Student: The target is a DUF4019 domain-containing protein from an unclassified Pseudoalteromonas.

Target sequence: MKKQCVLLVFMVFATFNLQANEEQTAATQWLALVDSGDYSLSWQHSGTFFKENVSQDLWVSKLGEVRNPLGDVKSRQQLNRKTFDSLPQLPKGEYVLLQFNTDFANRSESTETVTLKKSDQKWLVIGYFIQ

Starting minibinder: SEEEKIEAALSFLIQNDPIVRSIIEKYKKKGASKEEITKVVVGILPIYMPNVADNPKIEEIARKVIDKYLDELQ

Computed backbone of the complex, before any changes:
Amino acid sequence: MKKQCVLLVFMVFATFNLQANEEQTAATQWLALVDSGDYSLSWQHSGTFFKENVSQDLWVSKLGEVRNPLGDVKSRQQLNRKTFDSLPQLPKGEYVLLQFNTDFANRSESTETVTLKKSDQKWLVIGYFIQ
Amino acid sequence: SEEEKIEAALSFLIQNDPIVRSIIEKYKKKGASKEEITKVVVGILPIYMPNVADNPKIEEIARKVIDKYLDELQ
Repeated sequence: MKKQCVLLVFMVFATFNLQANEEQTAATQWLALVDSGDYSLSWQHSGTFFKENVSQDLWVSKLGEVRNPLGDVKSRQQLNRKTFDSLPQLPKGEYVLLQFNTDFANRSESTETVTLKKSDQKWLVIGYFIQ
Repeated sequence: SEEEKIEAALSFLIQNDPIVRSIIEKYKKKGASKEEITKVVVGILPIYMPNVADNPKIEEIARKVIDKYLDELQ
């Protein structure tokens, strides 16, 4: 009986972890492009809403203006996760908003917000905002 | 106050985020009214600001911020 209970709990934890890691992994991979200055690639790997509402050239220019003065990332810790499935102005779907407390070399305790939408079994970034 | 914090965050978003700015400018170019632009911006706010969509005064706050922004553009 004790061995069977342990197995059941282990299987439940494994399934929850797999589901939660997909959007976090996608966000982390996308942020790595931004952190390394690959702003063009960050645009290329973004979702439809993102690409439809900002050109690659404008994104590269504006993201450079925002990130260059901040310097390198020293630490990044996830603060918050919120899911939603509908917005008045966007298609129904699977959306996740992630917030991070991020210390940059030149500015501490910044809040990064990364929002993703699931499309064709992939989580793609549709919004990025630093406060 | 809570409303003042939301107003400040929204003003900062509108002035600094290229996606939100592009959306506002696209609708303005099409001849959209201030009310139409306000509804569009409120509808995408949850992409950037958790819990803002739940505020019962969010449309009033957004209208104030957008009205000021559009006046500055002339």

Tutor: However plausible they seem, the structures and binding effects here are computed predictions, not measurements.

Student: What does D17S/V40I do to the binder?

Tutor: The modelled interaction gets stronger. Binder Asp17, in a loop, grazes target Tyr128 and Phe129, whereas Ser17 has no lasting contact here. In helix 3, Ile40 brushes target Gln89 just as valine does. Removing a charge beside aromatic rings may help, but neither substitution is tested alone, and binder Arg21 now sits near the like-charged target Lys62. This design becomes the baseline.

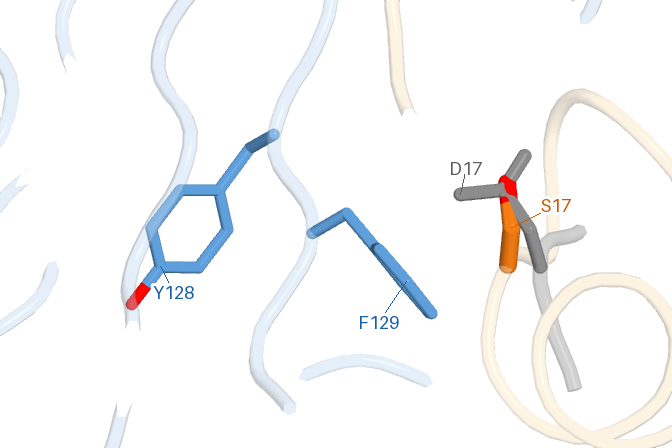
D17S beside target Tyr128 and Phe129, with the old side chain gray, the new one orange and target residues blue. Dashes in these pictures mark polar contacts in a single prediction; the description keeps to bonds found in a majority of the models.

Student: How about L13M, in helix 1?

Tutor: It is predicted to diminish binding. Both side chains rest against target Phe129, so the contacts don't explain the loss. Branched leucine may fit the ring better than flexible methionine does. Leu13 stays.

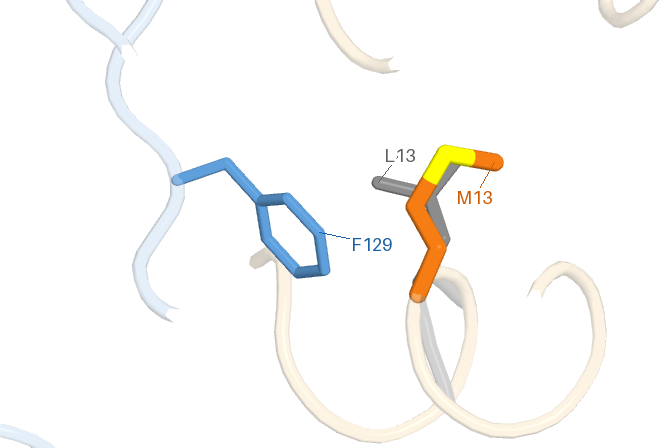
L13M beside target Phe129.

Student: And F12Y/L13P, in the same helix?

Tutor: That is predicted to be severely damaging. In the baseline, both residues lie against target Phe129, and Phe12 also meets target Gln131. The new design cannot be placed reliably on the target. Proline may disrupt the helix, though tyrosine's share is unknown.

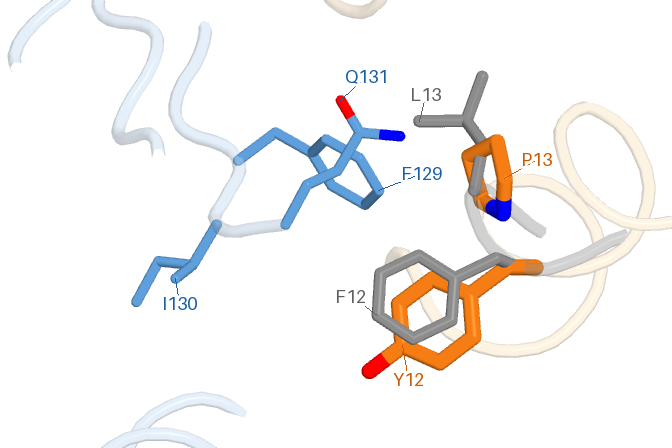
F12Y/L13P with target Phe129, Ile130 and Gln131.

Student: What happens with I44D/Y48F, in helix 3?

Tutor: The modelled interaction gets much weaker, so the baseline stands. Binder Ile44 normally contacts target Phe49 and Gln89, and Tyr48 leans on target Phe129, but now no dependable arrangement emerges. Burying aspartate's charge against an aromatic ring could be costly, although this pair alone cannot assign blame.

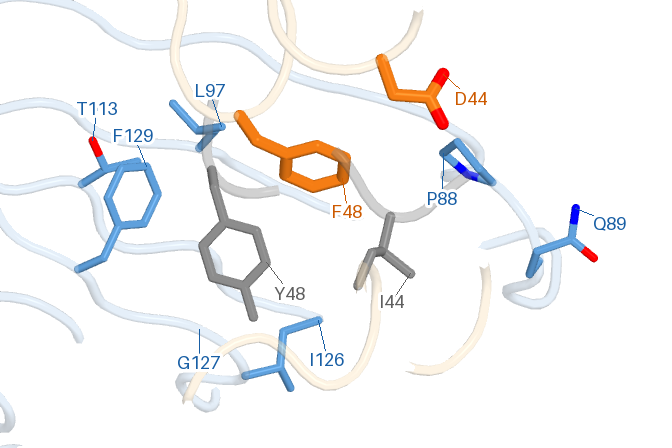
I44D/Y48F amid target residues including Gln89, Ile126 and Phe129.

Student: What about F12D?

Tutor: It is predicted to be tolerated. Binder Phe12's packing against target Phe129 and Gln131 gives way to Asp12's faint contact with target Phe129 and Ile130. That suggests the binder's ring is dispensable here, but with no gain, the baseline keeps it.

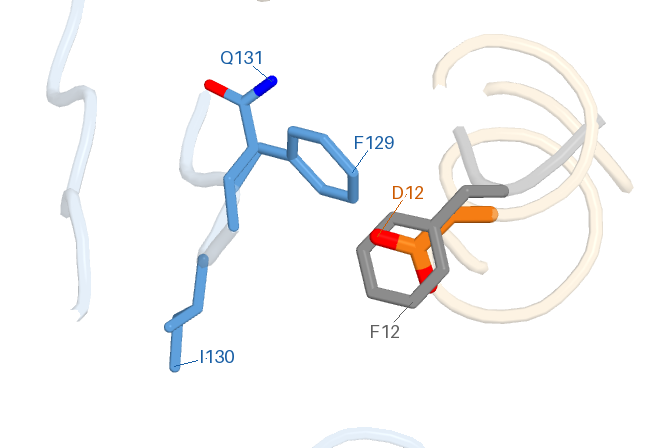
F12D near target Phe129, Ile130 and Gln131.

Student: How does P18K/S22I fare in helix 2?

Tutor: It is far inferior by the score. Binder Pro18 nestles against target Trp59 and Lys62, while Ser22 skims target Asn53, Val54 and Leu58. With both replaced, the binder's placement is uncertain. Lysine might repel target Lys62, or isoleucine might crowd the surface. Neither is kept.

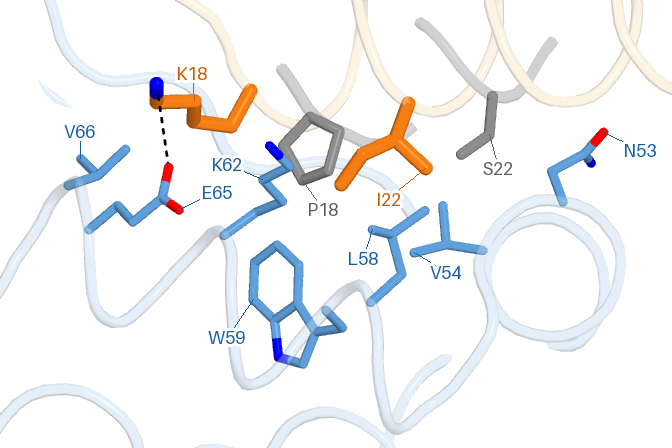
P18K/S22I with target residues including Val54, Trp59 and Lys62.

Student: And P50W, in helix 4?

Tutor: Predicted binding is essentially unchanged. Tryptophan sits against target Lys82 and Leu97, as proline does. There seems to be room for a large ring but no reward for it, and Pro50 remains.

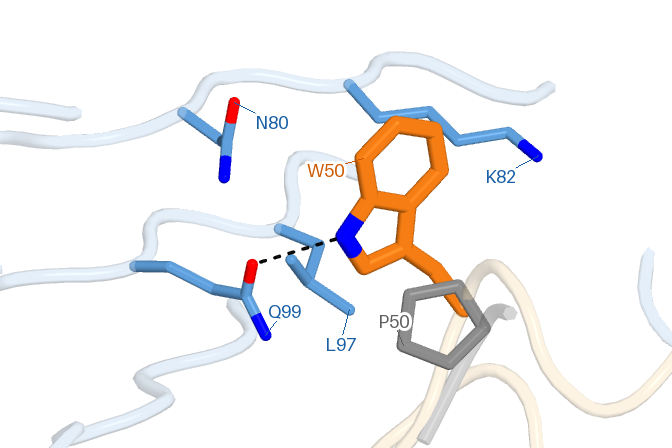
P50W with target Asn80, Lys82, Leu97 and Gln99.

Student: What does S22L do on its own?

Tutor: It is predicted to diminish binding sharply. Serine's light touch on target Asn53, Val54 and Leu58 gives way to a complex too uncertain to interpret. The likely reason is that this spot needs a small side chain, which would also fit the earlier design containing Ile22. Ser22 stays.

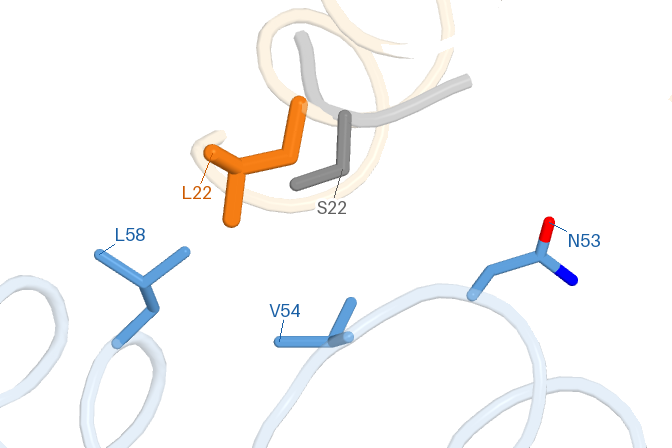
S22L facing target Asn53, Val54 and Leu58.

Student: What about L13A/I40L?

Tutor: The pair is predicted to be very damaging and is dropped. Baseline Leu13 covers part of target Phe129, and Ile40 only grazes target Gln89. The substituted binder finds no convincing position. Alanine may be too short to reach the ring, but Leu40 could contribute too.

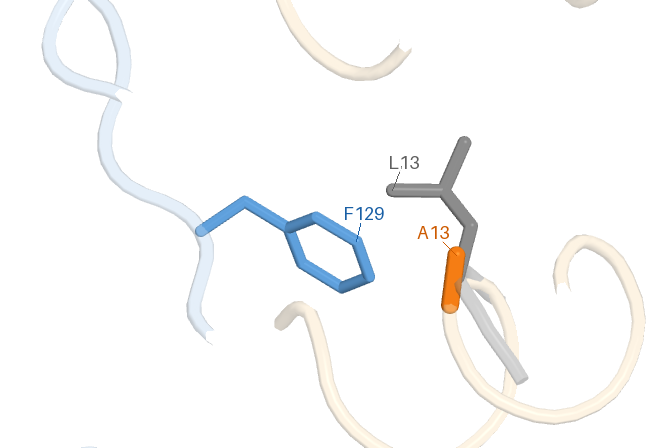
L13A next to target Phe129.

Student: And L13R/I47V?

Tutor: The modelled interaction becomes far weaker, so neither is adopted. Binder Ile47, in helix 3, fits among target Phe49, Leu87, Leu90 and Thr115, with a backbone hydrogen bond to that threonine. No trustworthy contacts emerge for the new design. Valine may underfill this patch, while arginine puts a charge where Leu13 meets target Phe129. Either could be responsible.

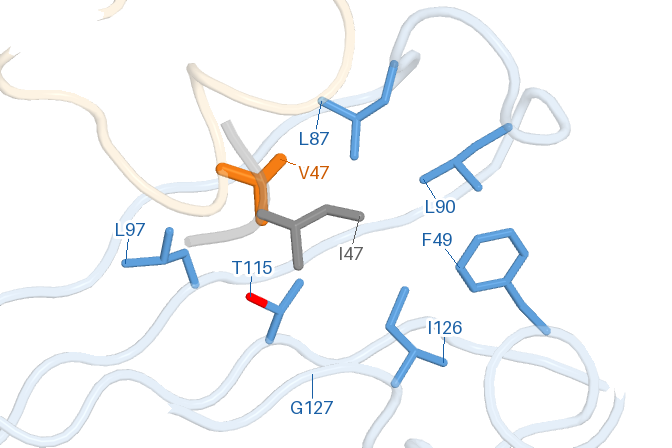
I47V among target residues including Phe49, Leu87, Leu90 and Thr115.

Student: How does F12D/I47M compare?

Tutor: It is about level by the score. Binder Asp12 again trades packing for a light touch on target Phe129 and Ile130. Met47 retains target Phe49, Leu87 and Thr115, along with the backbone hydrogen bond, and reaches Ile126 instead of Leu90. Another sizeable nonpolar side chain apparently serves here, but the baseline is unchanged.

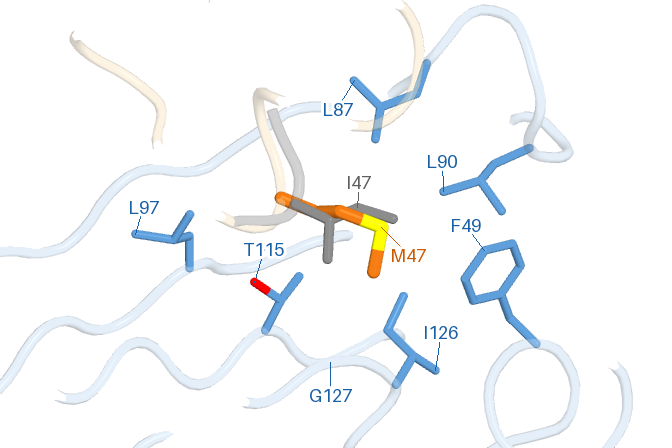
I47M with target residues including Leu87, Leu90, Thr115 and Ile126.

Student: What about Y48F alone?

Tutor: It is predicted to boost binding. Either ring lies against target Phe129, so the gain may come from removing a hydroxyl that is poorly suited to nonpolar surroundings. This also points to Asp44 as the trouble in I44D/Y48F. Phe48 joins the baseline.

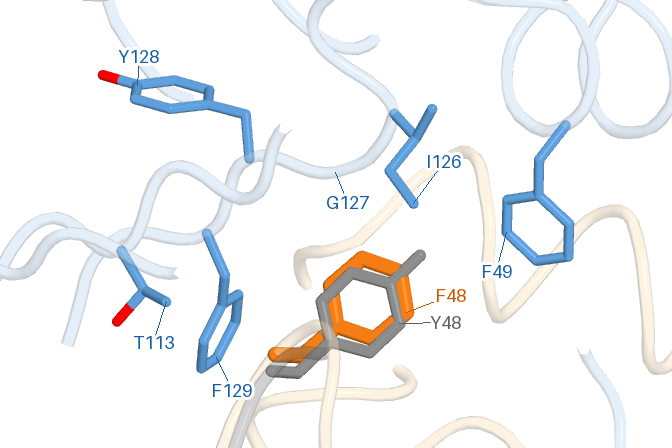
Y48F near target residues including Gly127, Tyr128 and Phe129.

Student: And M49L/N55Y, both at loop positions?

Tutor: This design is superior by the score. Binder Leu49 preserves methionine's contact with target Phe129 and adds Gln131, whereas position 55 has no persistent target contact before or after. The extra packing is a plausible cause, though an indirect effect of Tyr55 cannot be excluded. Both carry forward.

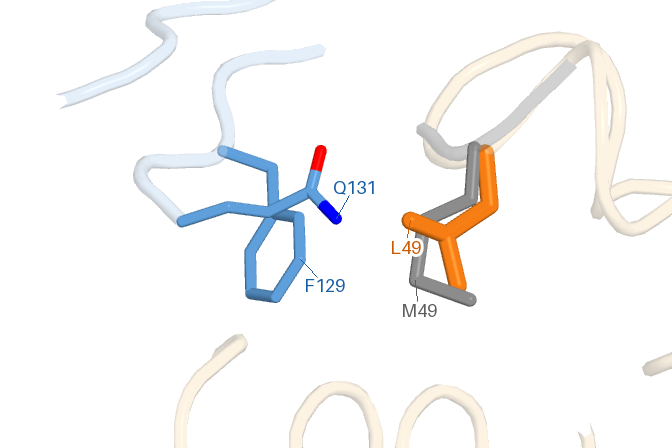
M49L beside target Phe129 and Gln131.

Student: What does A9R/I44L do?

Tutor: The modelled interaction gets weaker. In helix 1, binder Ala9 has no regular partner on the target, and Arg9 just reaches target Gln131. Leu44 meets target Phe49 and Gln89, like isoleucine. These contacts offer no clear explanation, and the pair is left out.

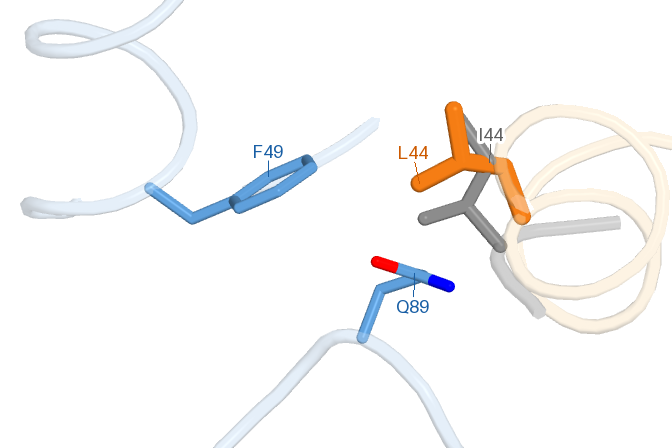
I44L against target Phe49 and Gln89.

Student: What if I44L comes as I44L/I47M?

Tutor: That is predicted to be tolerated, without improving on the baseline. Leu44 keeps the same partners, and Met47 again exchanges target Leu90 for Ile126 while holding its backbone hydrogen bond. Elsewhere, binder Pro50 gains packing with target Lys82 and Gln99, and binder Phe48 loses it with target Phe129, so the shifts may cancel. Arg9 now looks the likelier problem in the previous design, unless Met47 compensates for Leu44.

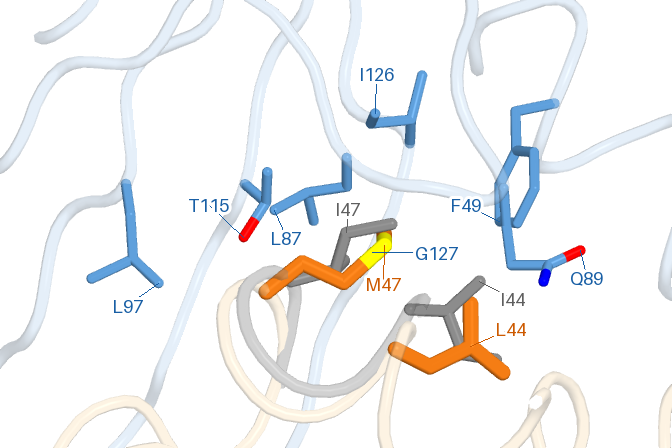
I44L/I47M with target residues including Phe49, Gln89, Thr115 and Ile126.

Student: And F48M/L49K?

Tutor: It is predicted to diminish binding greatly. Baseline Phe48 lies over target Gly127 and Phe129, and Leu49 adjoins target Phe129 and Gln131. After the substitutions, the binder has no reliable placement. Losing a flat ring, adding a charge, or both may spoil this nonpolar cluster.

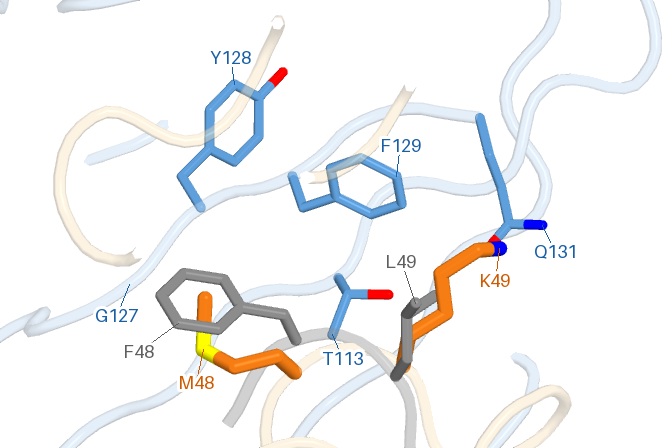
F48M/L49K with target residues including Gly127, Phe129 and Gln131.

Student: Which design is best overall?

Tutor: The one carrying D17S/V40I/Y48F/M49L/N55Y. It is far superior to the start by the score, and its interface is predicted with confidence.

Final sequence: SEEEKIEAALSFLIQNSPIVRSIIEKYKKKGASKEEITKIVVGILPIFLPNVADYPKIEEIARKVIDKYLDELQ

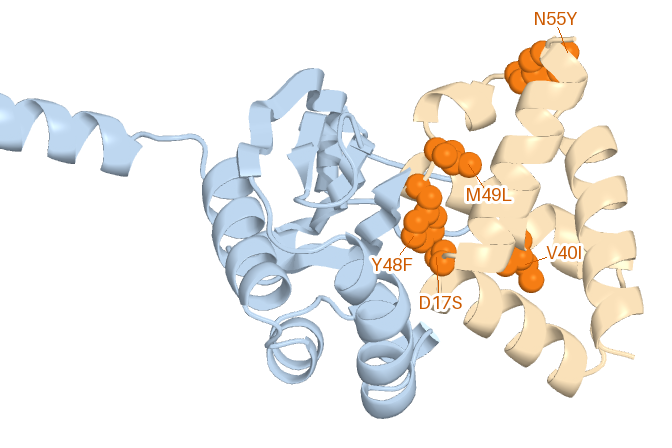
The whole final complex, with the target pale blue, the binder pale orange and side chains that differ from the start as orange spheres.

Student: So what does this target want from a binder?

Tutor: The predictions favor closely fitting nonpolar side chains around target Phe129, supplied by binder Leu13, Phe48 and Leu49. Binder Ser17 also rests there in the final design, as does the more replaceable Phe12. Around target Phe49, they favor sizeable aliphatic residues at binder positions 44 and 47, with the backbone hydrogen bond from 47 to target Thr115 intact. Isoleucine suits both, and Leu44 with Met47 is tolerated.

In helix 2, they favor keeping Pro18 against target Trp59 and Lys62, and a small residue at 22 beside target Val54. Binder Ile19 and Ile23 add packing, and Lys26 hydrogen-bonds to target Asn53, though none of these three is varied. The predictions argue against bulk at binder position 22, a hydroxyl on the ring at 48 and replacing Leu13. Charges at 13, 18, 44 and 49 also look risky, although that evidence comes only from paired substitutions.